Q: The target is a DUF2461 domain-containing protein from Chryseobacterium sp.: MIFRNCIFRIYKDTRFSKDKTPYKNNLGASLVEKGPKTLNHAGYYIHLEPGKSFLAGGVYMTEPKNLKAIRETISSDGDSFLKILNKKSFKDILELQGTKLVKVPQGFEKEDPMGDYLKFKQFTVFHPLSDADVLDKDFVMNTVKVLKEIYPFNRFLNDAIGN

The starting design is a 68-residue minibinder: SREEAVKALEEAGKNDTFSEEELLEALDAIVSSAEGDNTKYTEEEVEYAQLYFGLYARSKIERWLAQQ

Backbone model:
């Protein structure tokens, strides 16, 4: 059996678009560092859509057990997590964002120092791309640089998930 | 050769004949290289993958802009 660690089918992704026409006008590709089983692990996302392109990393959808493992690791090793996010080269080009819970999740202290991060429903970082960025002769080199900055973040999440 | 690969990919871009499987494989090579994993792809394969992805991305944006 051939096992593809990082590849999923390219398909139209309407989660970020209000245009629901049947013709493909965007591209979403999800690349996972480990295994093709699921989108449960941290990986890379490349979205090419005129006016709305971006690169992303992290975990968008995952099982509750994996989400709990990530939160436990952030709570217990918050210094390592913040070191990744606060590295100048990382924070200059990537932004951790997403929807949050109202309260710190059950199983964590209300005053946990990492509480604002524990509230995230997913753990994703984003790098926006203009059409000019995509058309730039250095686009691929710049994309590789962004993916290299995402790697330590993805490694942190995947180490927390484990298997 | 590199020149032959570039020509073939430019023609694929003109005809919009990029393969989904080849694109995903190219992205896997790019990611593997970015992670410092040199065990899956040769340097030549990574360079081809970068070229493939770049021409694919350019083709998609340019076609959309031309339709405006």
């Amino acid at each position: 059996m051939i096992f593809r660690n990082c590849i999923f089918r390219i398909y139209k992704d309407t989660r970020f678009s209000k245009d629901k026409t049947p013709y493909k006008n965007n591209l979403g590709a999800s690349l996972v560092e480990k295994g093709p089983k699921t989108l449960n692990h941290a990986g890379y996302y490349i979205h090419l859509e005129p006016g709305k392109s971006f690169l992303a990393g992290g975990v968008y959808m995952t099982e509750p057990k994996n989400l709990k493992a990530i939160r436990e690791t952030i709570s217990s090793d918050g210094d390592s997590f913040l070191k990744i996010l606060n590295k100048k080269s990382f924070k200059d080009i990537l932004e951790l964002q997403g929807t949050k819970l109202v309260k710190v999740p059950q199983g964590f202290e209300k005053e946990d120092p990492m509480g604002d991060y524990l509230k995230f429903k997913q753990f994703t970082v984003f790098h926006p791309l203009s059409d000019a960025d995509v058309l730039d002769k250095d686009f691929v080199m710049n994309t590789v640089k962004v993916l290299k900055e995402i790697y330590p973040f993805n490694r942190f999440l995947n180490d927390a998930i484990g298997n | 050769s590199r020149e032959e690969a570039v020509k073939a990919l430019e023609e694929a871009g003109k005809n919009d004949t990029f393969s989904e499987e080849e694109l995903l494989e190219a992205l896997d090579a790019i990611v593997s290289s970015a992670e410092g994993d040199n065990t899956k792809y040769t340097e030549e394969e990574v360079e081809y993958a970068q070229l493939y992805f770049g021409l694919y991305a350019r083709s998609k944006i340019e076609r959309w802009l031309a339709q405006q």

Where do they meet?

A: The binder's second and third helices cover a largely hydrophobic target surface, including strand residues Leu27, Leu31, Tyr44, Ile46 and Leu48 and helical residues Leu135, Phe139 and Val140. All structures and binding effects here are computed, not measured.

Q: The first trial is Y56Q. Binder Tyr56, in helix 3, rests against target Leu27 and Leu48. What happens?

A: Computed binding goes down, and the variant has no reliable pose. A polar amide may be a poor neighbor for those leucines.

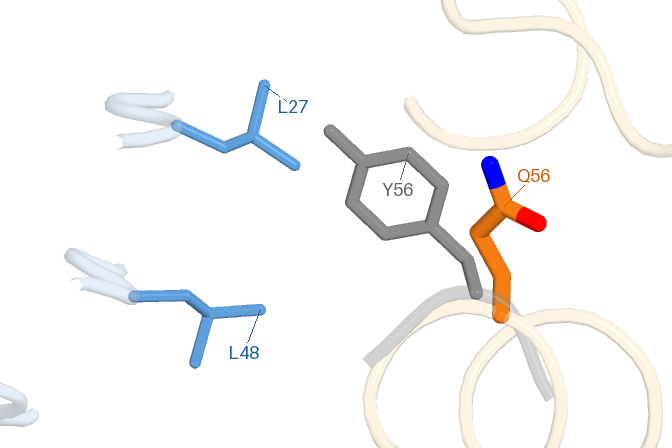
Y56Q beside target Leu27 and Leu48, with the old side chain gray, the new one orange and target residues blue. In every panel, a dashed line is a polar contact in that particular model; some don't hold up in repeat predictions, and the text doesn't count them.

Q: What about L24R+E35R+Q50F+G54T? Binder Leu24 touches target Phe8, Arg9 and Ile10. Binder Glu35 hydrogen-bonds to target Tyr44 and lies against Tyr151, near the like-charged Glu33. Binder Gln50 contacts target Val140, which binder Gly54 grazes.

A: The calculation strongly disfavors the set. No dependable pose emerges, and the swaps' effects cannot be separated.

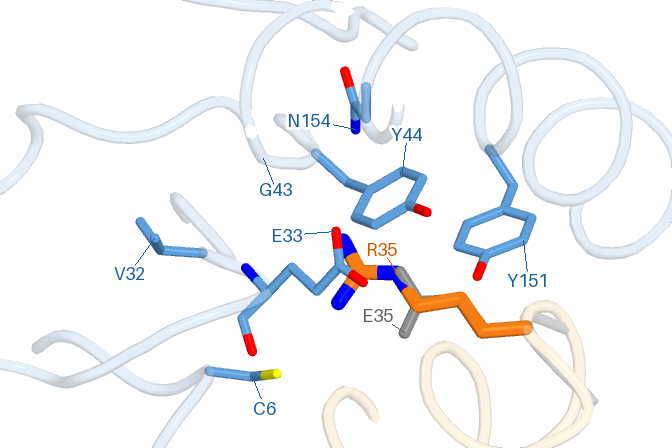
E35R overlaid on the earlier pose, near target Glu33, Tyr44 and Tyr151.

Q: I61R replaces a helix 3 isoleucine nestled among target Pro50, Asp131, Val134 and Leu135. How does it fare?

A: It is predicted to impair binding severely, leaving the binder's placement uncertain. Despite the nearby aspartate, this mostly nonpolar patch probably suits a long, charged side chain poorly.

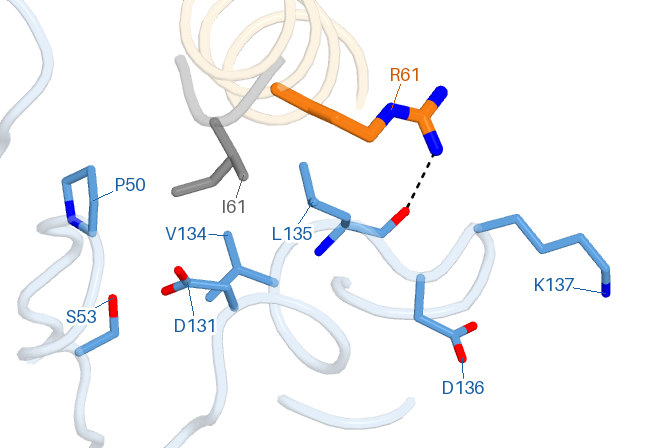
I61R among target Pro50, Asp131, Val134 and Leu135.

Q: And E35W, exchanging the glutamate beside target Tyr44 and Tyr151 for an aromatic ring?

A: Computed binding falls sharply, with no trustworthy pose. Tryptophan may be too bulky, or losing the glutamate's hydrogen bond may be costly.

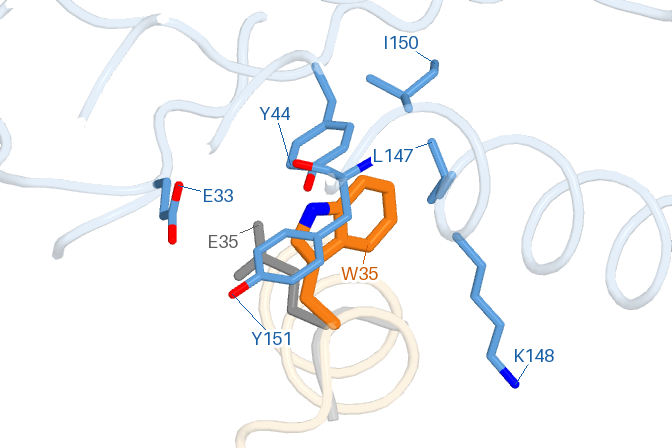
E35W overlaid on the earlier pose, near target Tyr44, Leu147 and Tyr151.

Q: Next is T17G+E25R+E35R+R58M. In the binder, loop residue Thr17 has no steady contact, Glu25 brushes target Arg4, and Glu35 meets the two tyrosines. Binder Arg58 lies against target Leu135 and hydrogen-bonds to its backbone.

A: This trial is heavily disfavored and cannot be placed reliably. Two hydrogen-bonding side chains go at once, which may matter, but no single swap can be blamed.

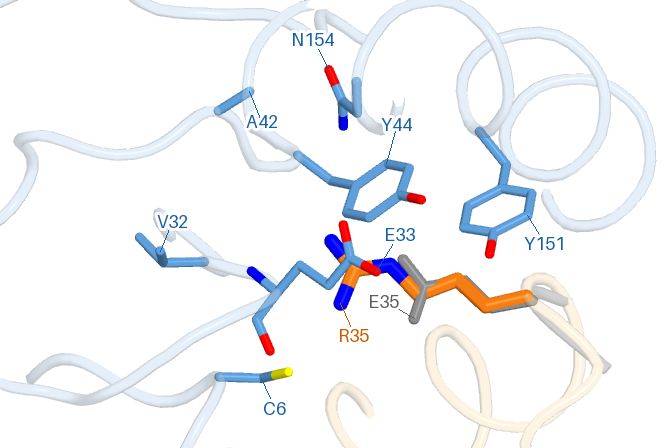
E35R laid onto the earlier pose, with target Cys6, Glu33, Tyr44 and Tyr151.

Q: What does E35L do beside those same target tyrosines?

A: Computed binding again drops steeply, without a clear pose. Leucine is smaller than tryptophan, so the common problem is plausibly the loss of glutamate's polar interactions, outweighing any relief from repulsion by target Glu33.

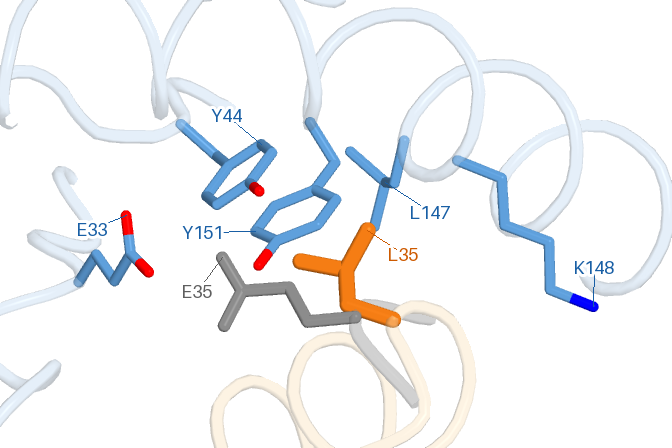
E35L overlaid on the earlier pose, near target Glu33, Tyr44 and Tyr151.

Q: Y56H puts a smaller ring where tyrosine meets target Leu27 and Leu48. What follows?

A: The swap is predicted to impair binding. Histidine holds no steady contact, perhaps because it is more polar. Binder Ile61 gains target Leu48 and binder Trp64 gains target Leu27 and Gly28, but binder Val31 loses target Leu31.

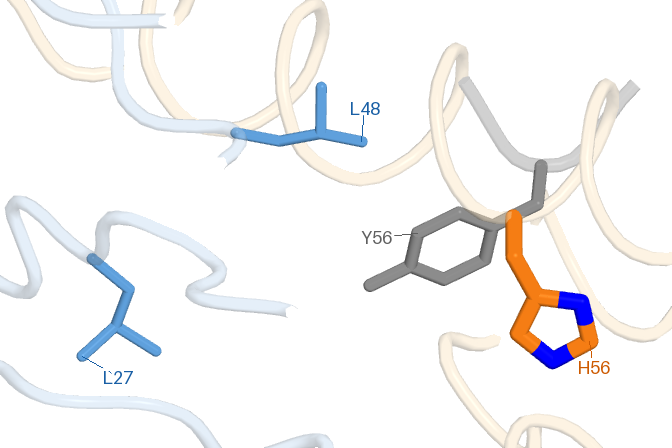
Y56H beside target Leu27 and Leu48.

Q: How about E20K+L24F+L27K+V31A, along helix 2? Binder Glu20 and Leu24 both touch target Ile10. Binder Leu27 and Val31 share target Leu31, and also meet target Ile46 and Tyr44, respectively.

A: The combination is strongly disfavored, and its pose is unresolved. Burying lysine and trimming valine could disrupt hydrophobic packing, though neither is isolated here.

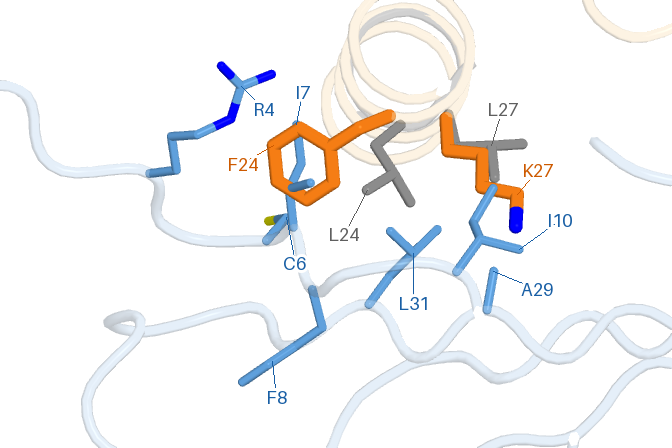
L24F+L27K overlaid on the earlier pose, near target Phe8, Ile10 and Leu31.

Q: Y56A removes the ring facing target Leu27 and Leu48 altogether. What then?

A: Computed binding is about unchanged, so the starting design remains the baseline. Alanine makes no steady contact, but the pose shifts and binder Leu23 reaches target Leu27. The ring therefore seems dispensable, and the trouble with glutamine and histidine may be their polarity.

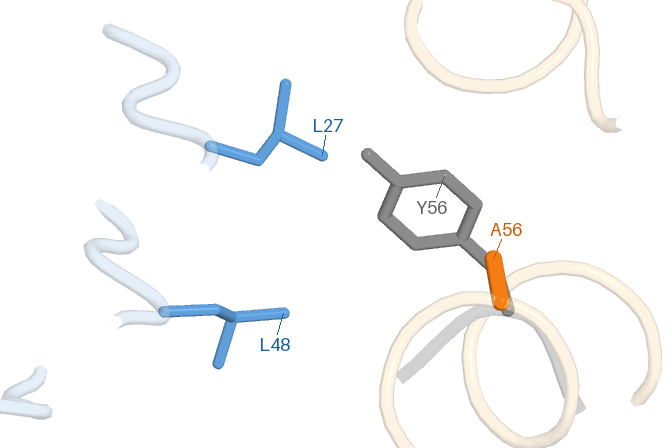
Y56A beside target Leu27 and Leu48.

Q: T42S alters a binder loop threonine with no steady target contact. What is the prediction?

A: Computed binding goes up greatly, and this becomes the baseline. Ser42 has no steady contact either, while binder Leu23 gains target Leu27. The contacts do not explain so large an effect.

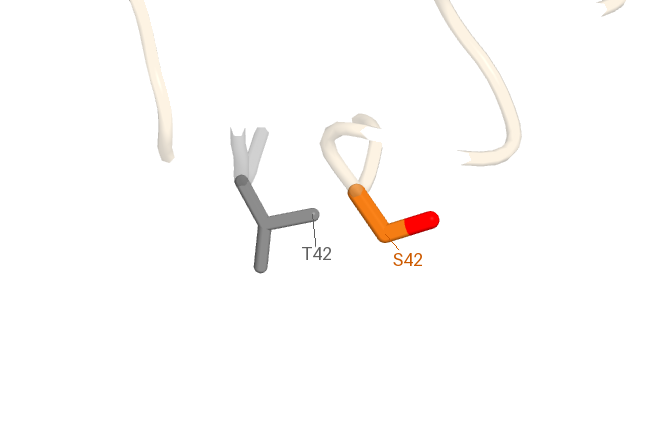
T42S, with no target residue close enough to draw.

Q: On that baseline, what of S33V? Binder Ser33, in helix 2, also lacks a steady partner.

A: The calculation favors it, and it is carried forward. Valine grazes target Val144 and Lys148, and binder Ala34 now rests against that lysine. This may extend the nonpolar edge of the interface.

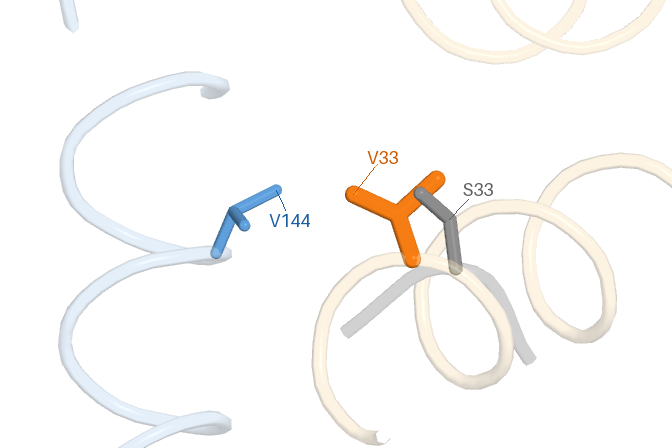
S33V near target Val144.

Q: What about L24F alone? In this baseline, binder Leu24 sits against target Phe8.

A: Predicted binding holds level, and the swap is not kept. The ring touches target Ile7 as well as Phe8, so either hydrophobic side chain apparently serves.

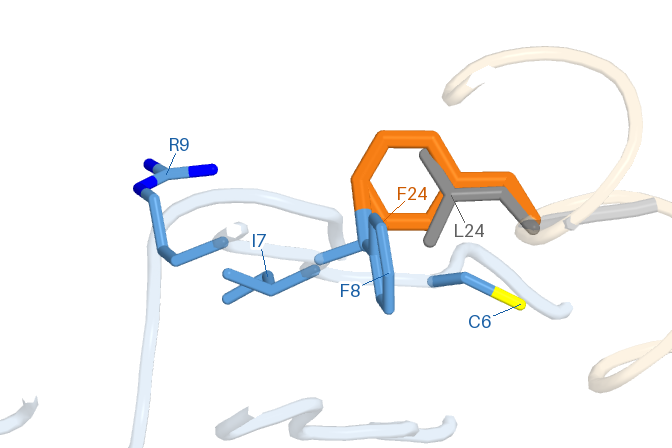
L24F beside target Cys6, Ile7, Phe8 and Arg9.

Q: E22K reverses a helix 2 charge that has no steady target contact. Does it matter?

A: It is predicted to impair binding greatly. Lysine finds no steady partner, and binder Leu27 gains target Phe8, neither of which explains the loss. Altered charge balance is one possibility.

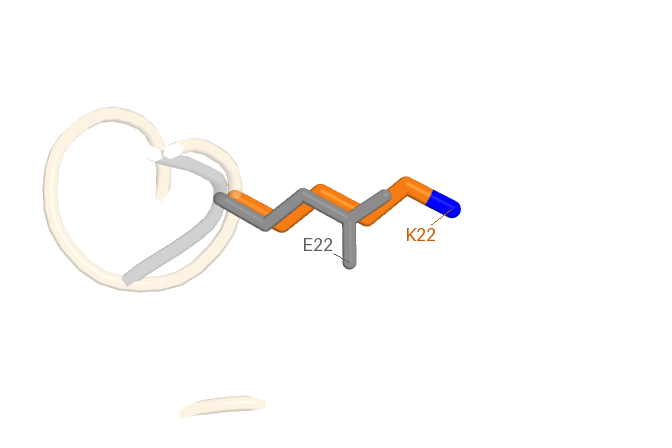
E22K, with no target residue close enough to draw.

Q: And F53M? Binder Phe53 contacts target Ile46, Phe139, Val140 and Thr143.

A: Computed binding goes far down. The pose shifts, and methionine only skims target Val140. A flexible chain probably cannot fill the space that the broad ring occupies.

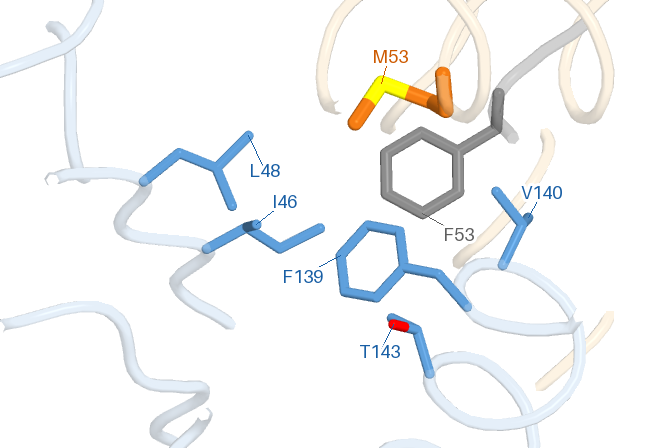
F53M among target Ile46, Phe139, Val140 and Thr143.

Q: Next comes L24F+E43D+Q50M+I61L. Binder Leu24 meets target Phe8, binder Glu43 has no steady contact, binder Gln50 meets target Val140, and binder Ile61 occupies the patch around target Pro50 and Leu135.

A: Together they are predicted to improve binding, and all four enter the baseline. Phe24 touches target Cys6 and Phe8, Met50 spans target Val140 and Met141, Leu61 keeps isoleucine's partners, and Asp43 still has none. Binder Trp64 gains target Asn26, Leu27 and Leu48. Broader packing may be responsible, but no one swap earns the credit, and L24F alone is neutral.

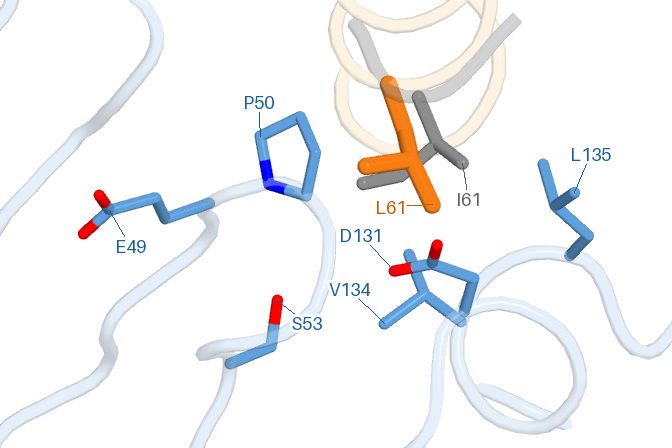
I61L among target Pro50, Asp131, Val134 and Leu135.

Q: What does Y41T do? Binder loop residue Tyr41 lies on target Phe3 and hydrogen-bonds to the backbone of target Met1.

A: Computed binding scarcely moves, and the baseline stands. Threonine only brushes Phe3, while binder Glu25 picks up target Ile2, possibly compensating.

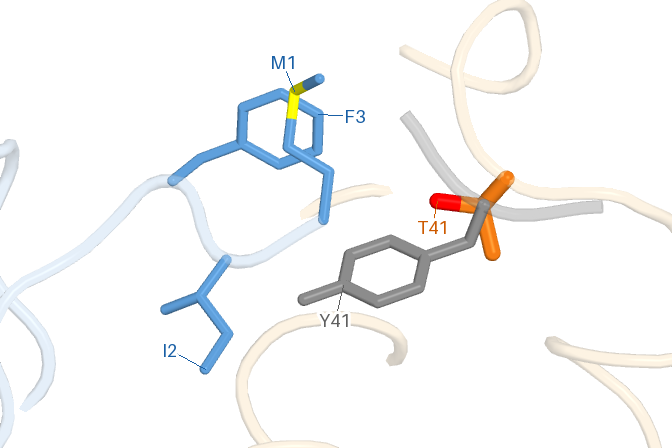
Y41T beside target Met1, Ile2 and Phe3.

Q: And E20S, where binder Glu20 now leans on target Phe8?

A: The calculation is essentially indifferent, so glutamate stays. Serine hardly reaches Phe8, suggesting that this contact contributes little.

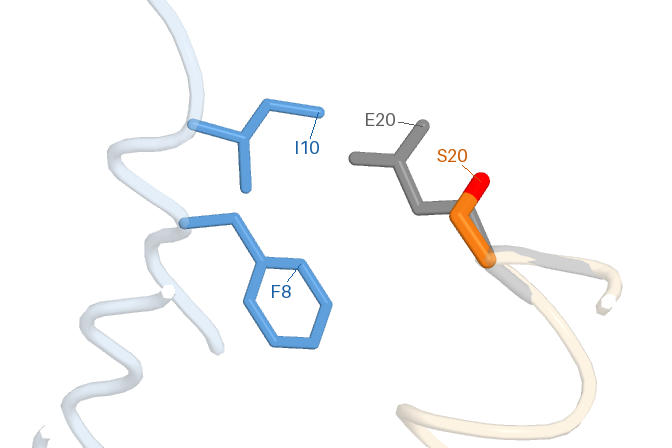
E20S near target Phe8 and Ile10.

Q: How does E20D+E21Q+A34W+Y41M fare? The original binder residues touch, in order, target Phe8, Ile2 (lightly), Leu147 with Lys148, and Met1 with Phe3.

A: It is strongly disfavored by the calculation, with no reliable pose. Tryptophan may crowd the target helix where alanine fits, although the other swaps could contribute.

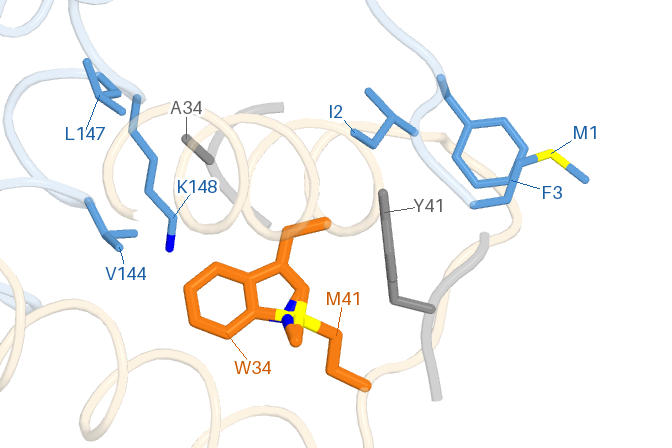
A34W+Y41M overlaid on the earlier pose, near target Met1, Phe3, Leu147 and Lys148.

Q: Which design comes out best overall?

A: The one carrying L24F+S33V+T42S+E43D+Q50M+I61L, which has a confidently modelled interface and far better computed binding than the start. Its sequence is: SREEAVKALEEAGKNDTFSEEELFEALDAIVSVAEGDNTKYSDEEVEYAMLYFGLYARSKLERWLAQQ

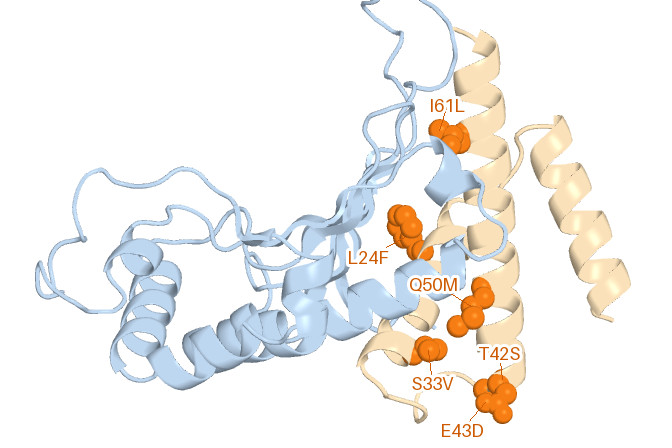
The final complex, with the target pale blue, the binder pale orange and side chains that differ from the start as orange spheres.

Q: What does this target want from a binder?

A: The predictions favor a hydrophobic center. Binder position 53 suits an aromatic ring against target Ile46, Phe139 and Val140, and position 61 suits leucine or isoleucine beside target Pro50 and Leu135. Binder Phe24, Leu27, Val31, Met50 and Trp64 extend that surface, though their individual importance is less certain.

At the polar edge, they favor binder Glu35, which in the final model hydrogen-bonds to target Tyr44 and, like binder Asp28, forms a salt bridge with target Arg4. They also prefer binder Ser42 and Val33, despite little direct contact.

On the binder, the calculations argue against arginine at 61, methionine at 53, lysine at 22, leucine or tryptophan at 35, and glutamine or histidine at 56. Charge at 27 and bulk at 34 are suspect, but only from combined swaps.